Client: My target is a glyoxalase from Pseudomonadota, with this sequence: MSQIQPVPEGYTGAIPYLTIKNAADAIEFYQKAFGAELVLRMDMPSGAVMHAEMRVGSALFMLSEQSDDWGTKSPQMLNGTPVSIMIYVPDVDALVEQAVTAGATLSMPVADQFYGDRMGCLQDPFGHNWMFSTHVEDVSEQEMSRRAEELFGQ

The starting design is an 89-residue minibinder: SLPPPARRKLERIGRFYIRAIHQVGAQASSLSADIREAIELFRRLLQLYLDDRADDAAAQEYLSRRAAALPESFREFFEHFREQLEAAA

The two are predicted to dock like this:
């Protein structure tokens, strides 16, 4: 007797849904910048992206074109976004360099953080914010507390 | 009644379109009356085909008339959905 899978394979975790001005261009950008895989794409008859799903490593995200009719607004329409999307990748240095070459803006340079991650932050050309990290050191909670005290204490 | 392979194809197309509408509409922080109407019309059209009633002219005309009251992009998408169901039926 087969079982329904309440969480489908490949759809684990929080899945961001991005609204984008010129979403077709964004799909091409994410493929070049992040090496993202296009999982599926449905277009409106007009050619605008109605719905798409992409994956960076195991991190799935969804996107669609902004639309007044559908009540969806891009970061460009809102003059910002309150969300940053964080993805662990095997090589944050290589990814960030590739993304900047493809047109992303570096908002925080790639550097080692006291908690054992190497992290960089980007804004894409469509106004969405990304944080990429590579875990480079397992830091115990005790050592992490010591480092935090050293950095932020007297 | 529909043979199982045809029914499965219609159900796949229906899931693809209806889920997409709902997911896009949910992103707008609430489902507007137009989005709710669109979802209802897509569901009813799918059911018409699943019930092997694609040739029910009165039902088809009724759904088309309701779709005509929606903003243009919803109406265009509804007609596109109909075309996909017709091709699969």
């Amino acid at each position: 007797m087969s079982q329904i899978q309440p969480v489908p394979e490949g759809y684990t975790g929080a899945i961001p849904y991005l609204t984008i001005k010129n979403a077709a261009d964004a799909i091409e950008f994410y493929q070049k910048a992040f090496g993202a895989e296009l999982v599926l794409r449905m277009d409106m008859p007009s050619g605008a992206v109605m719905h798409a799903e992409m994956r960076v490593g195991s991190a799935l995200f969804m996107l669609s074109e902004q639309s007044d009719d559908w009540g969806t607004k891009s970061p460009q329409m809102l003059n910002g976004t309150p969300v940053s999307i964080m993805i662990y990748v095997p090589d944050v240095d290589a990814l960030v360099e590739q993304a900047v070459t493809a047109g992303a803006t570096l908002s925080m340079p790639v550097a080692d953080q006291f908690y054992g991650d190497r992290m960089g932050c980007l804004q894409d050309p469509f106004g969405h914010n990304w944080m990429f990290s590579t875990h480079v050191e397992d830091v115990s909670e005790q050592e992490m507390s010591r480092r935090a005290e050293e950095l932020f204490g007297q | 009644s529909l043979p199982p392979p045809a029914r499965r194809k219609l159900e796949r197309i229906g899931r693809f379109y209806i889920r997409a509408i709902h997911q896009v509409g949910a992103q707008a922080s609430s489902l507007s009356a137009d989005i709710r109407e669109a979802i209802e019309l897509f569901r009813r059209l799918l059911q018409l085909y699943l019930d092997d009633r694609a040739d029910d002219a009165a039902a088809q005309e009724y759904l088309s008339r309701r779709a005509a009251a929606l903003p243009e992009s919803f109406r265009e998408f509804f007609e596109h959905f109909r075309e996909q169901l017709e091709a699969a039926a």

How does it sit?

Consultant: It uses helices 1 and 4. Binder Phe16, Tyr17, Ala20 and Phe77 gather around target Met42, while binder Ile21, Val24 and Phe74 lie against target Trp70. Binder Arg19 forms a salt bridge with target Glu53, and binder Ser73 hydrogen-bonds to target Asp69 and Trp70. Every structure here, like every gain, loss or tie, is computed rather than measured. Each step starts from the parent sequence, the best design so far.

Client: What does Q27W+E72M+S73A do? Binder Gln27 rests on target Tyr17 and hydrogen-bonds to Thr19, Glu72 grazes target Asp69, and Ser73 makes those bonds you describe.

Consultant: Predicted affinity is lower, and no reliable binding arrangement emerges. Alanine lacks serine's hydroxyl and tryptophan lacks glutamine's amide, so lost hydrogen bonds may contribute.

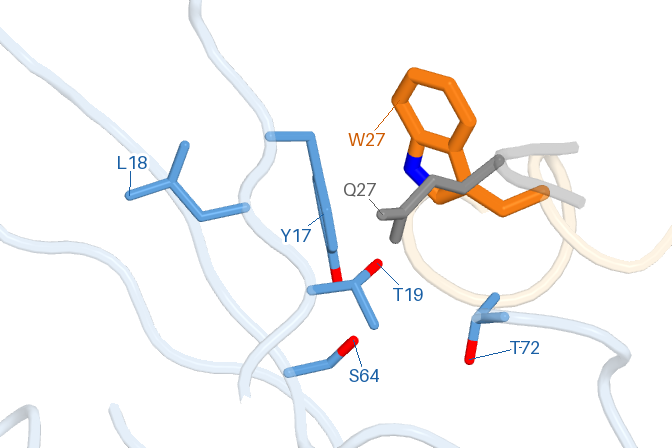
Q27W is shown near target Tyr17 and Thr19, with the old side chain gray, the new one orange and target residues blue. Dashes in these pictures mark polar contacts in a single prediction; only those that persist from model to model count as bonds in the text.

Client: And V24Q+I35L? Val24 in helix 1 contacts target Met50 and Trp70, which Ile35 in helix 2 only brushes.

Consultant: This is a poorer predicted binder. Its placement is uncertain, but a polar amide may be ill suited to the space between a methionine and an indole ring.

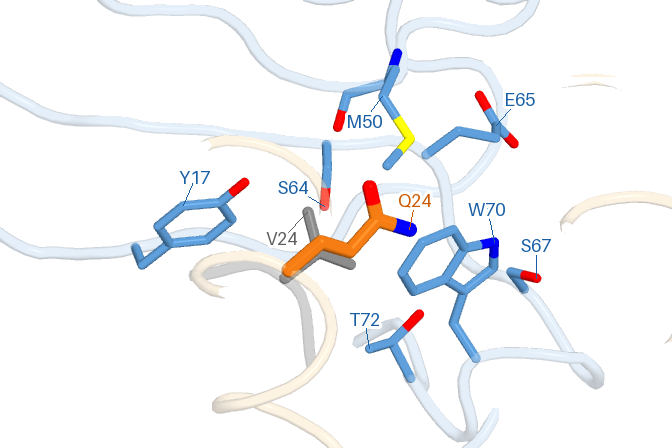
V24Q appears beside target Met50 and Trp70.

Client: What about Y17V+F74Y? The binder's Tyr17 leans on target Met42, and its Phe74 on target Trp70.

Consultant: The pair is predicted to destabilize the complex. With no dependable structure, I can only suggest that valine covers Met42 less well, or that the added hydroxyl is awkward beside Trp70.

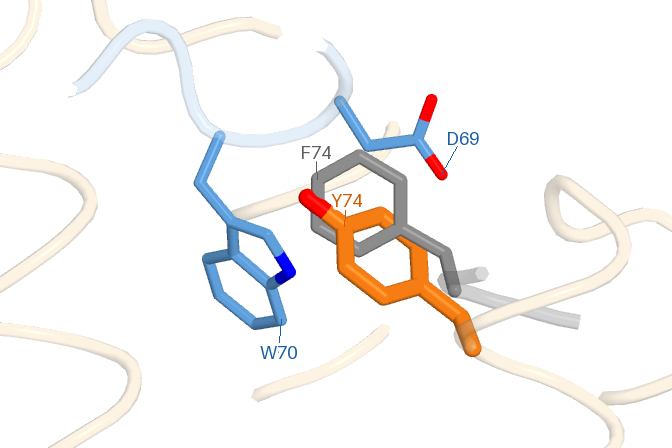
F74Y is drawn with target Asp69 and Trp70.

Client: How does Q27E+A28L+E72H fare? Gln27 meets target Tyr17 and Thr19, loop residue Ala28 touches target Gly71, and Glu72 skims target Asp69.

Consultant: It has lower predicted affinity, and its contacts are unresolved. A charge near Thr19 or extra bulk against Gly71 could be responsible.

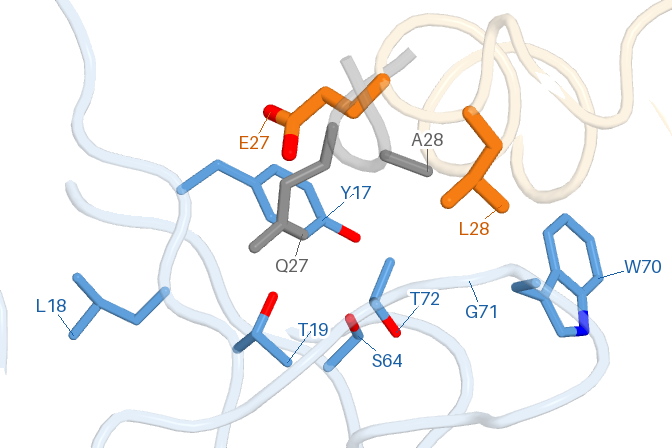
Q27E+A28L is shown near target Tyr17, Thr19 and Gly71.

Client: Consider F16I+I21H+I35A. Phe16 covers target Leu40 and Met42, while Ile21 presses on target Trp70 and Ile35 just reaches it.

Consultant: The result is a poorer predicted binder with no trustworthy placement. Polar histidine and small alanine plausibly weaken the hydrophobic surroundings of Trp70, though the three effects cannot be separated.

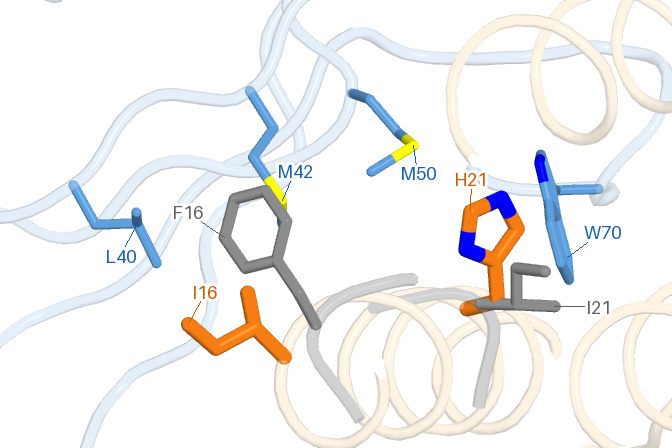
F16I+I21H appears with target Leu40, Met42 and Trp70.

Client: What follows from A20L+V24F+A28S? Ala20 sits against target Met42 and Met50, Val24 against Met50 and Trp70, and Ala28 against Gly71.

Consultant: Predicted affinity is lower. The model cannot place this variant with confidence; perhaps two larger side chains on the contact face hold helix 1 away from the target.

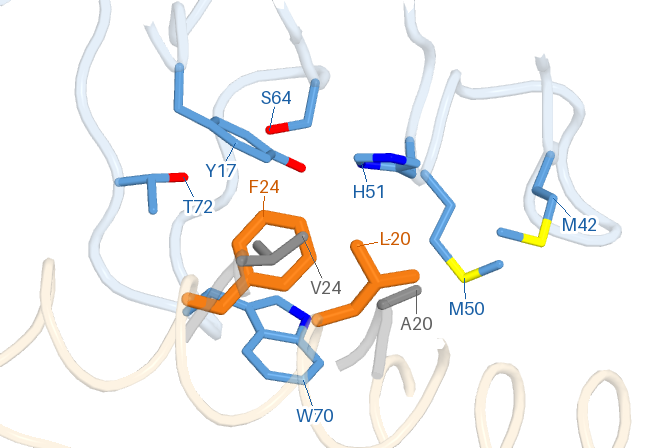
A20L+V24F is drawn among target Met42, Met50 and Trp70.

Client: And Q27D+E76K+F77A? Gln27 engages target Tyr17 and Thr19. In helix 4, Glu76 grazes target Pro45, and Phe77 spans target Met42, Met44 and Met50.

Consultant: These mutations are predicted to destabilize the complex, leaving its geometry unclear. Flexible methionines mold well around aromatic rings, so removing the ring is a plausible cost, although the charge changes may also matter.

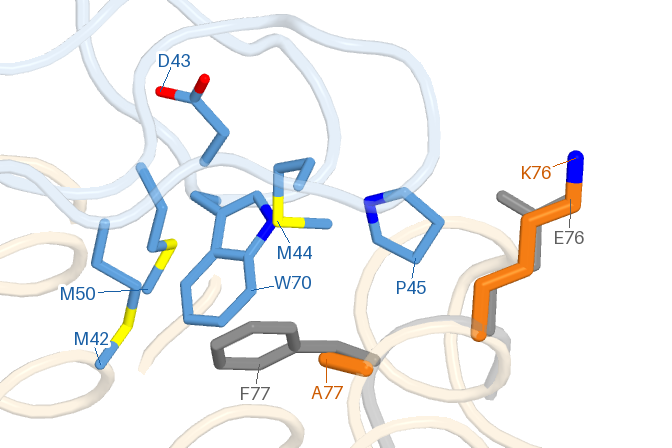
E76K+F77A is overlaid on the parent sequence's pose, near target Met42, Met44, Pro45 and Met50.

Client: What about A28G+S73N? Ala28 touches target Gly71, and Ser73 hydrogen-bonds to target Asp69 and Trp70.

Consultant: That makes a poorer predicted binder, without a settled interface. Glycine may loosen the loop, or asparagine may be too long to reproduce serine's bonds.

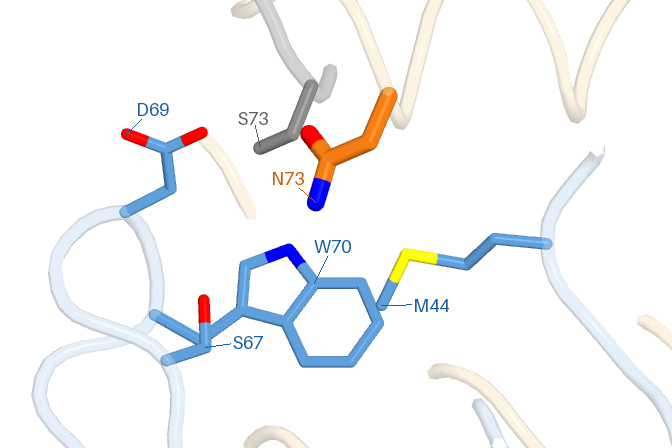
S73N is shown beside target Asp69 and Trp70.

Client: How about Q27D+A28D+S73P? On the target, Gln27 contacts Tyr17 and Thr19, Ala28 contacts Gly71, and Ser73 bonds to Asp69 and Trp70.

Consultant: Predicted affinity comes out lower, and the new contacts are unknown. Proline has neither a hydroxyl nor a backbone NH to donate, which could disrupt the bonding, and the aspartates may be costly to bury.

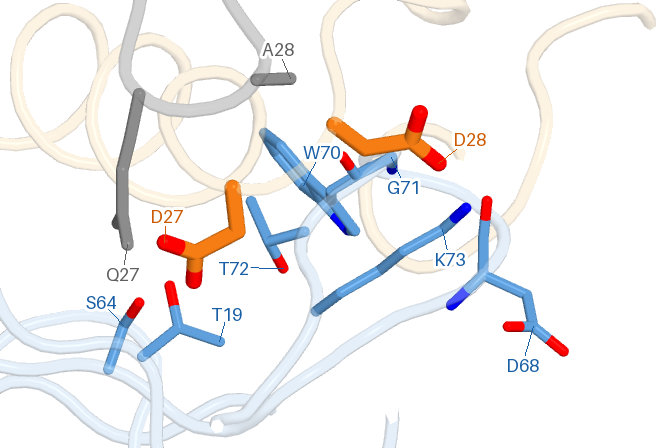
Q27D+A28D is superimposed on the parent sequence's pose, near target Thr19 and Gly71.

Client: What does G25A+F74P do? Gly25 in helix 1 has no lasting target contact, and Phe74 in helix 4 lies on target Trp70.

Consultant: Predicted affinity is higher, and both mutations enter the parent sequence. Pro74 touches Asp69 as well as Trp70. Binder Glu72 gains a backbone hydrogen bond to Asp69 and Ile21 reaches target Met50, while Ser73 gives up a bond to Asp69. Proline near a helix's start may set the backbone favorably, and alanine may steady helix 1; either could account for the gain.

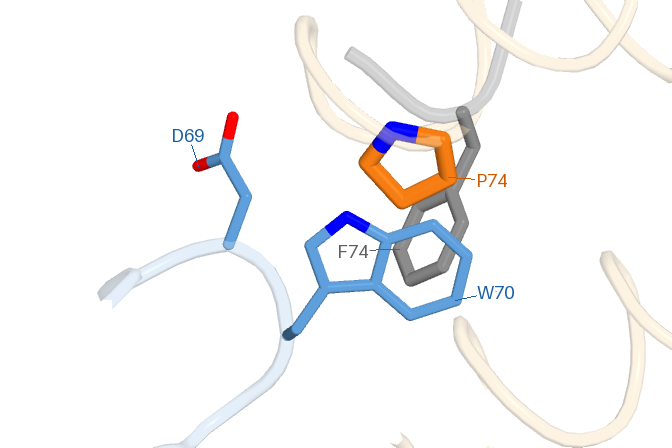
F74P appears with target Asp69 and Trp70.

Client: And F16L+Q23L, both in helix 1? Phe16 covers target Leu40 and Met42, and Gln23 now hydrogen-bonds to target His51.

Consultant: This is a better predicted binder and becomes the parent sequence. Leu16 keeps the same partners, while Leu23 nestles against target Tyr17, His51 and Met62. That broader nonpolar contact may outweigh the lost hydrogen bond, even though binder Ile21 leaves target Met50 and Phe77 leaves target Met42. Neither mutation is assessed alone.

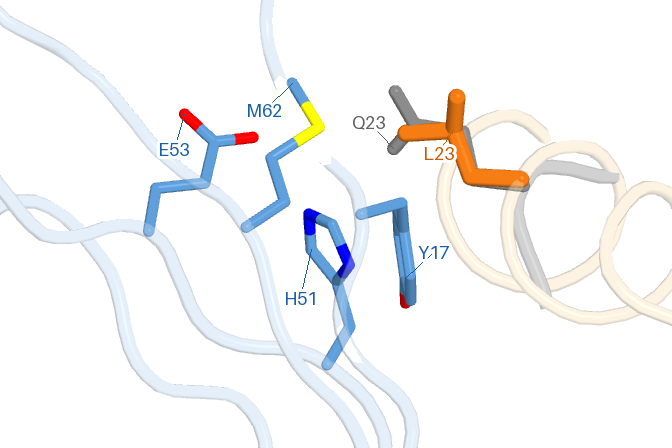
Q23L is drawn among target Tyr17, His51 and Met62.

Client: What about L23K+P71Y? Leu23 holds those contacts, and loop residue Pro71 rests on target Asp69.

Consultant: Predicted affinity is far lower, with no credible docked structure. Lysine probably brings a charge into a patch that suits leucine, and replacing proline may also unsettle the loop.

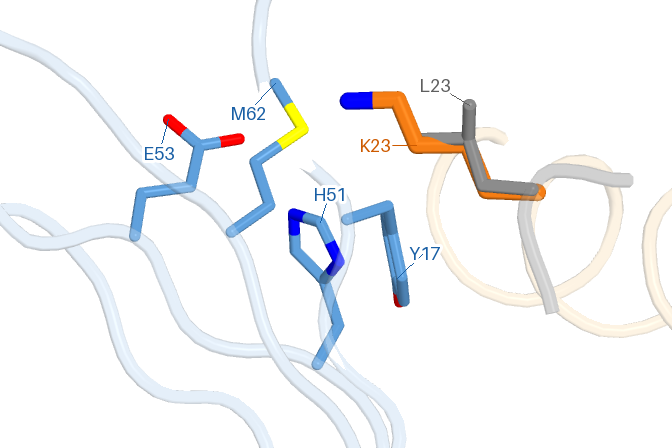
L23K is shown with target Tyr17, His51, Glu53 and Met62.

Client: How does V24A+P74F fare? Val24 contacts target Met50 and Trp70, and Pro74 contacts target Asp69 and Trp70.

Consultant: It is a much poorer predicted binder. Ala24 only skims its target neighbors. Phe74 keeps Trp70 alone, and binder Glu72 loses its backbone bond to Asp69. Binder Ile21, Ala25 and Ser73 pick up interactions with target Met50, Trp70 and Asp69, respectively, but apparently too little to offset looser packing and the altered backbone bonding.

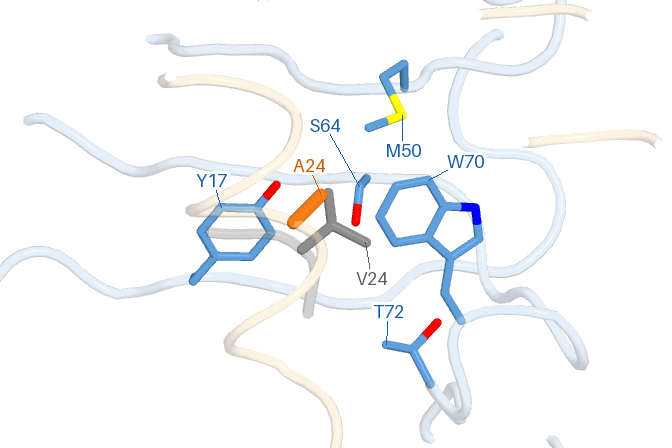
V24A appears near target Tyr17, Met50, Trp70 and Thr72.

Client: Consider I35V+L46F+Y49F in helix 2. Ile35 now sits against target Trp70, and the other two have no consistent target contact.

Consultant: Together they are predicted to stabilize the complex, so all three join the parent sequence. Val35 still meets Trp70, and neither phenylalanine engages the target steadily. The contacts do not explain the gain; packing within the binder might.

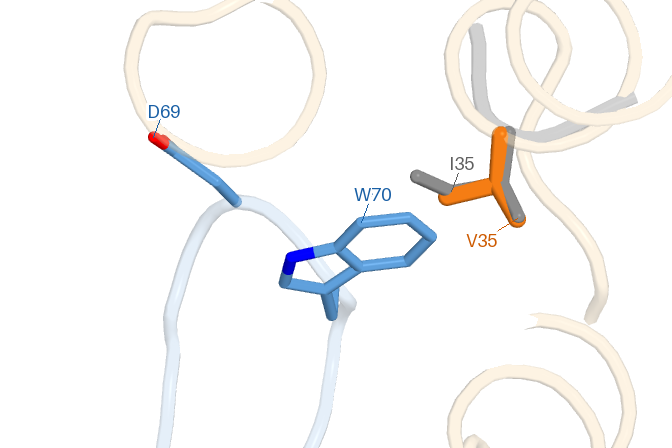
I35V is drawn beside target Asp69 and Trp70.

Client: And Y62E+A69R? Both positions are in binder helix 3, without a regular target partner.

Consultant: Predicted affinity is essentially unchanged, and the parent sequence stays. The new residues find no regular partner either, which probably explains the tolerance.

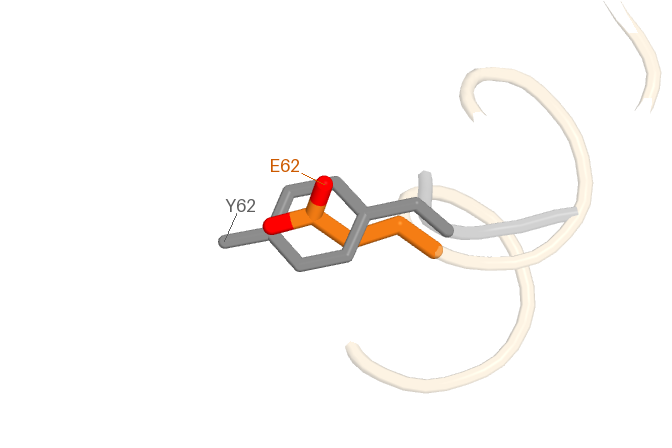
Y62E is shown, with no target residue close enough to draw.

Client: What does L16R+P74L do? Leu16 lies on target Leu40 and Met42, and Pro74 on target Asp69 and Trp70.

Consultant: It is predicted to destabilize the complex. Arg16 keeps both partners, but Leu74 retains only Trp70. Binder Glu72 loses its backbone bond to Asp69, and Ser73 trades its bond to Trp70 for one to Asp69. That rearrangement, or a charge on a nonpolar patch, could be the cause.

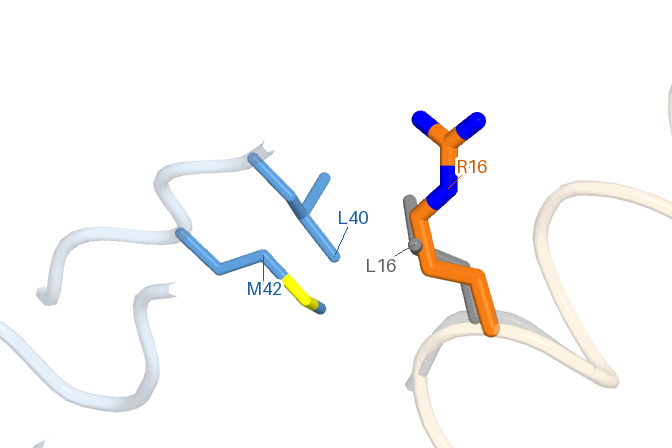
L16R appears beside target Leu40 and Met42.

Client: How about S30E+A33P? Neither binder Ser30, in a loop, nor Ala33, in helix 2, maintains a target contact.

Consultant: It is about as good a predicted binder as the parent sequence, which is retained. Both replacements likewise lack steady contacts, so they presumably leave the interface alone.

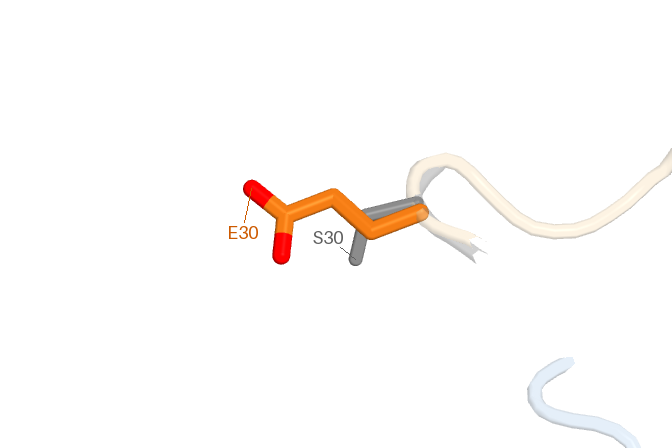
S30E is shown, with no target residue within drawing range.

Client: Which design is best overall?

Consultant: The one carrying F16L+Q23L+G25A+I35V+L46F+Y49F+F74P. Its predicted affinity is far higher than the starting design's, and its interface is modelled with confidence. Its sequence is: SLPPPARRKLERIGRLYIRAIHLVAAQASSLSADVREAIELFRRLFQLFLDDRADDAAAQEYLSRRAAALPESPREFFEHFREQLEAAA

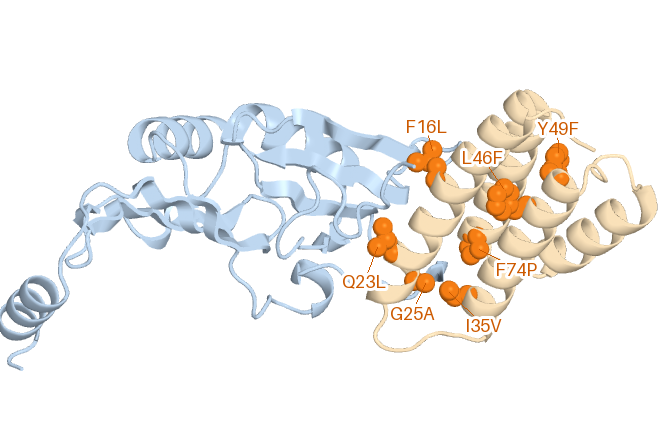
The whole final complex shows the target in pale blue and the binder in pale orange, with side chains that differ from the start as orange spheres.

Client: So what does this target want from a binder?

Consultant: The predictions favor a largely nonpolar helix 1. Binder Leu16, Tyr17 and a small Ala20 cover target Met42, Leu23 meets target Tyr17 and Met62, and a medium-sized Val24 fits against target Met50 and Trp70. Binder Ile21 and Val35 add hydrophobic contact with Trp70, while the ring of Phe77 lies on target Met44 and Met50.

They also favor retaining the polar anchors: binder Arg19 paired with target Glu53, the backbone of Glu72 and Ser73 bonded to target Asp69, and Ser73 bonded to target Trp70. The Glu72 bond comes and goes with proline at binder position 74.

Because mutations come in groups, the warnings are tentative. On the binder, the predictions lean against charges at 16, 23 and 27, polar replacements at 21 and 24, extra bulk at 20, resizing Val24, and giving up Ala28, Ser73, Pro74 or the aromatic ring at 77.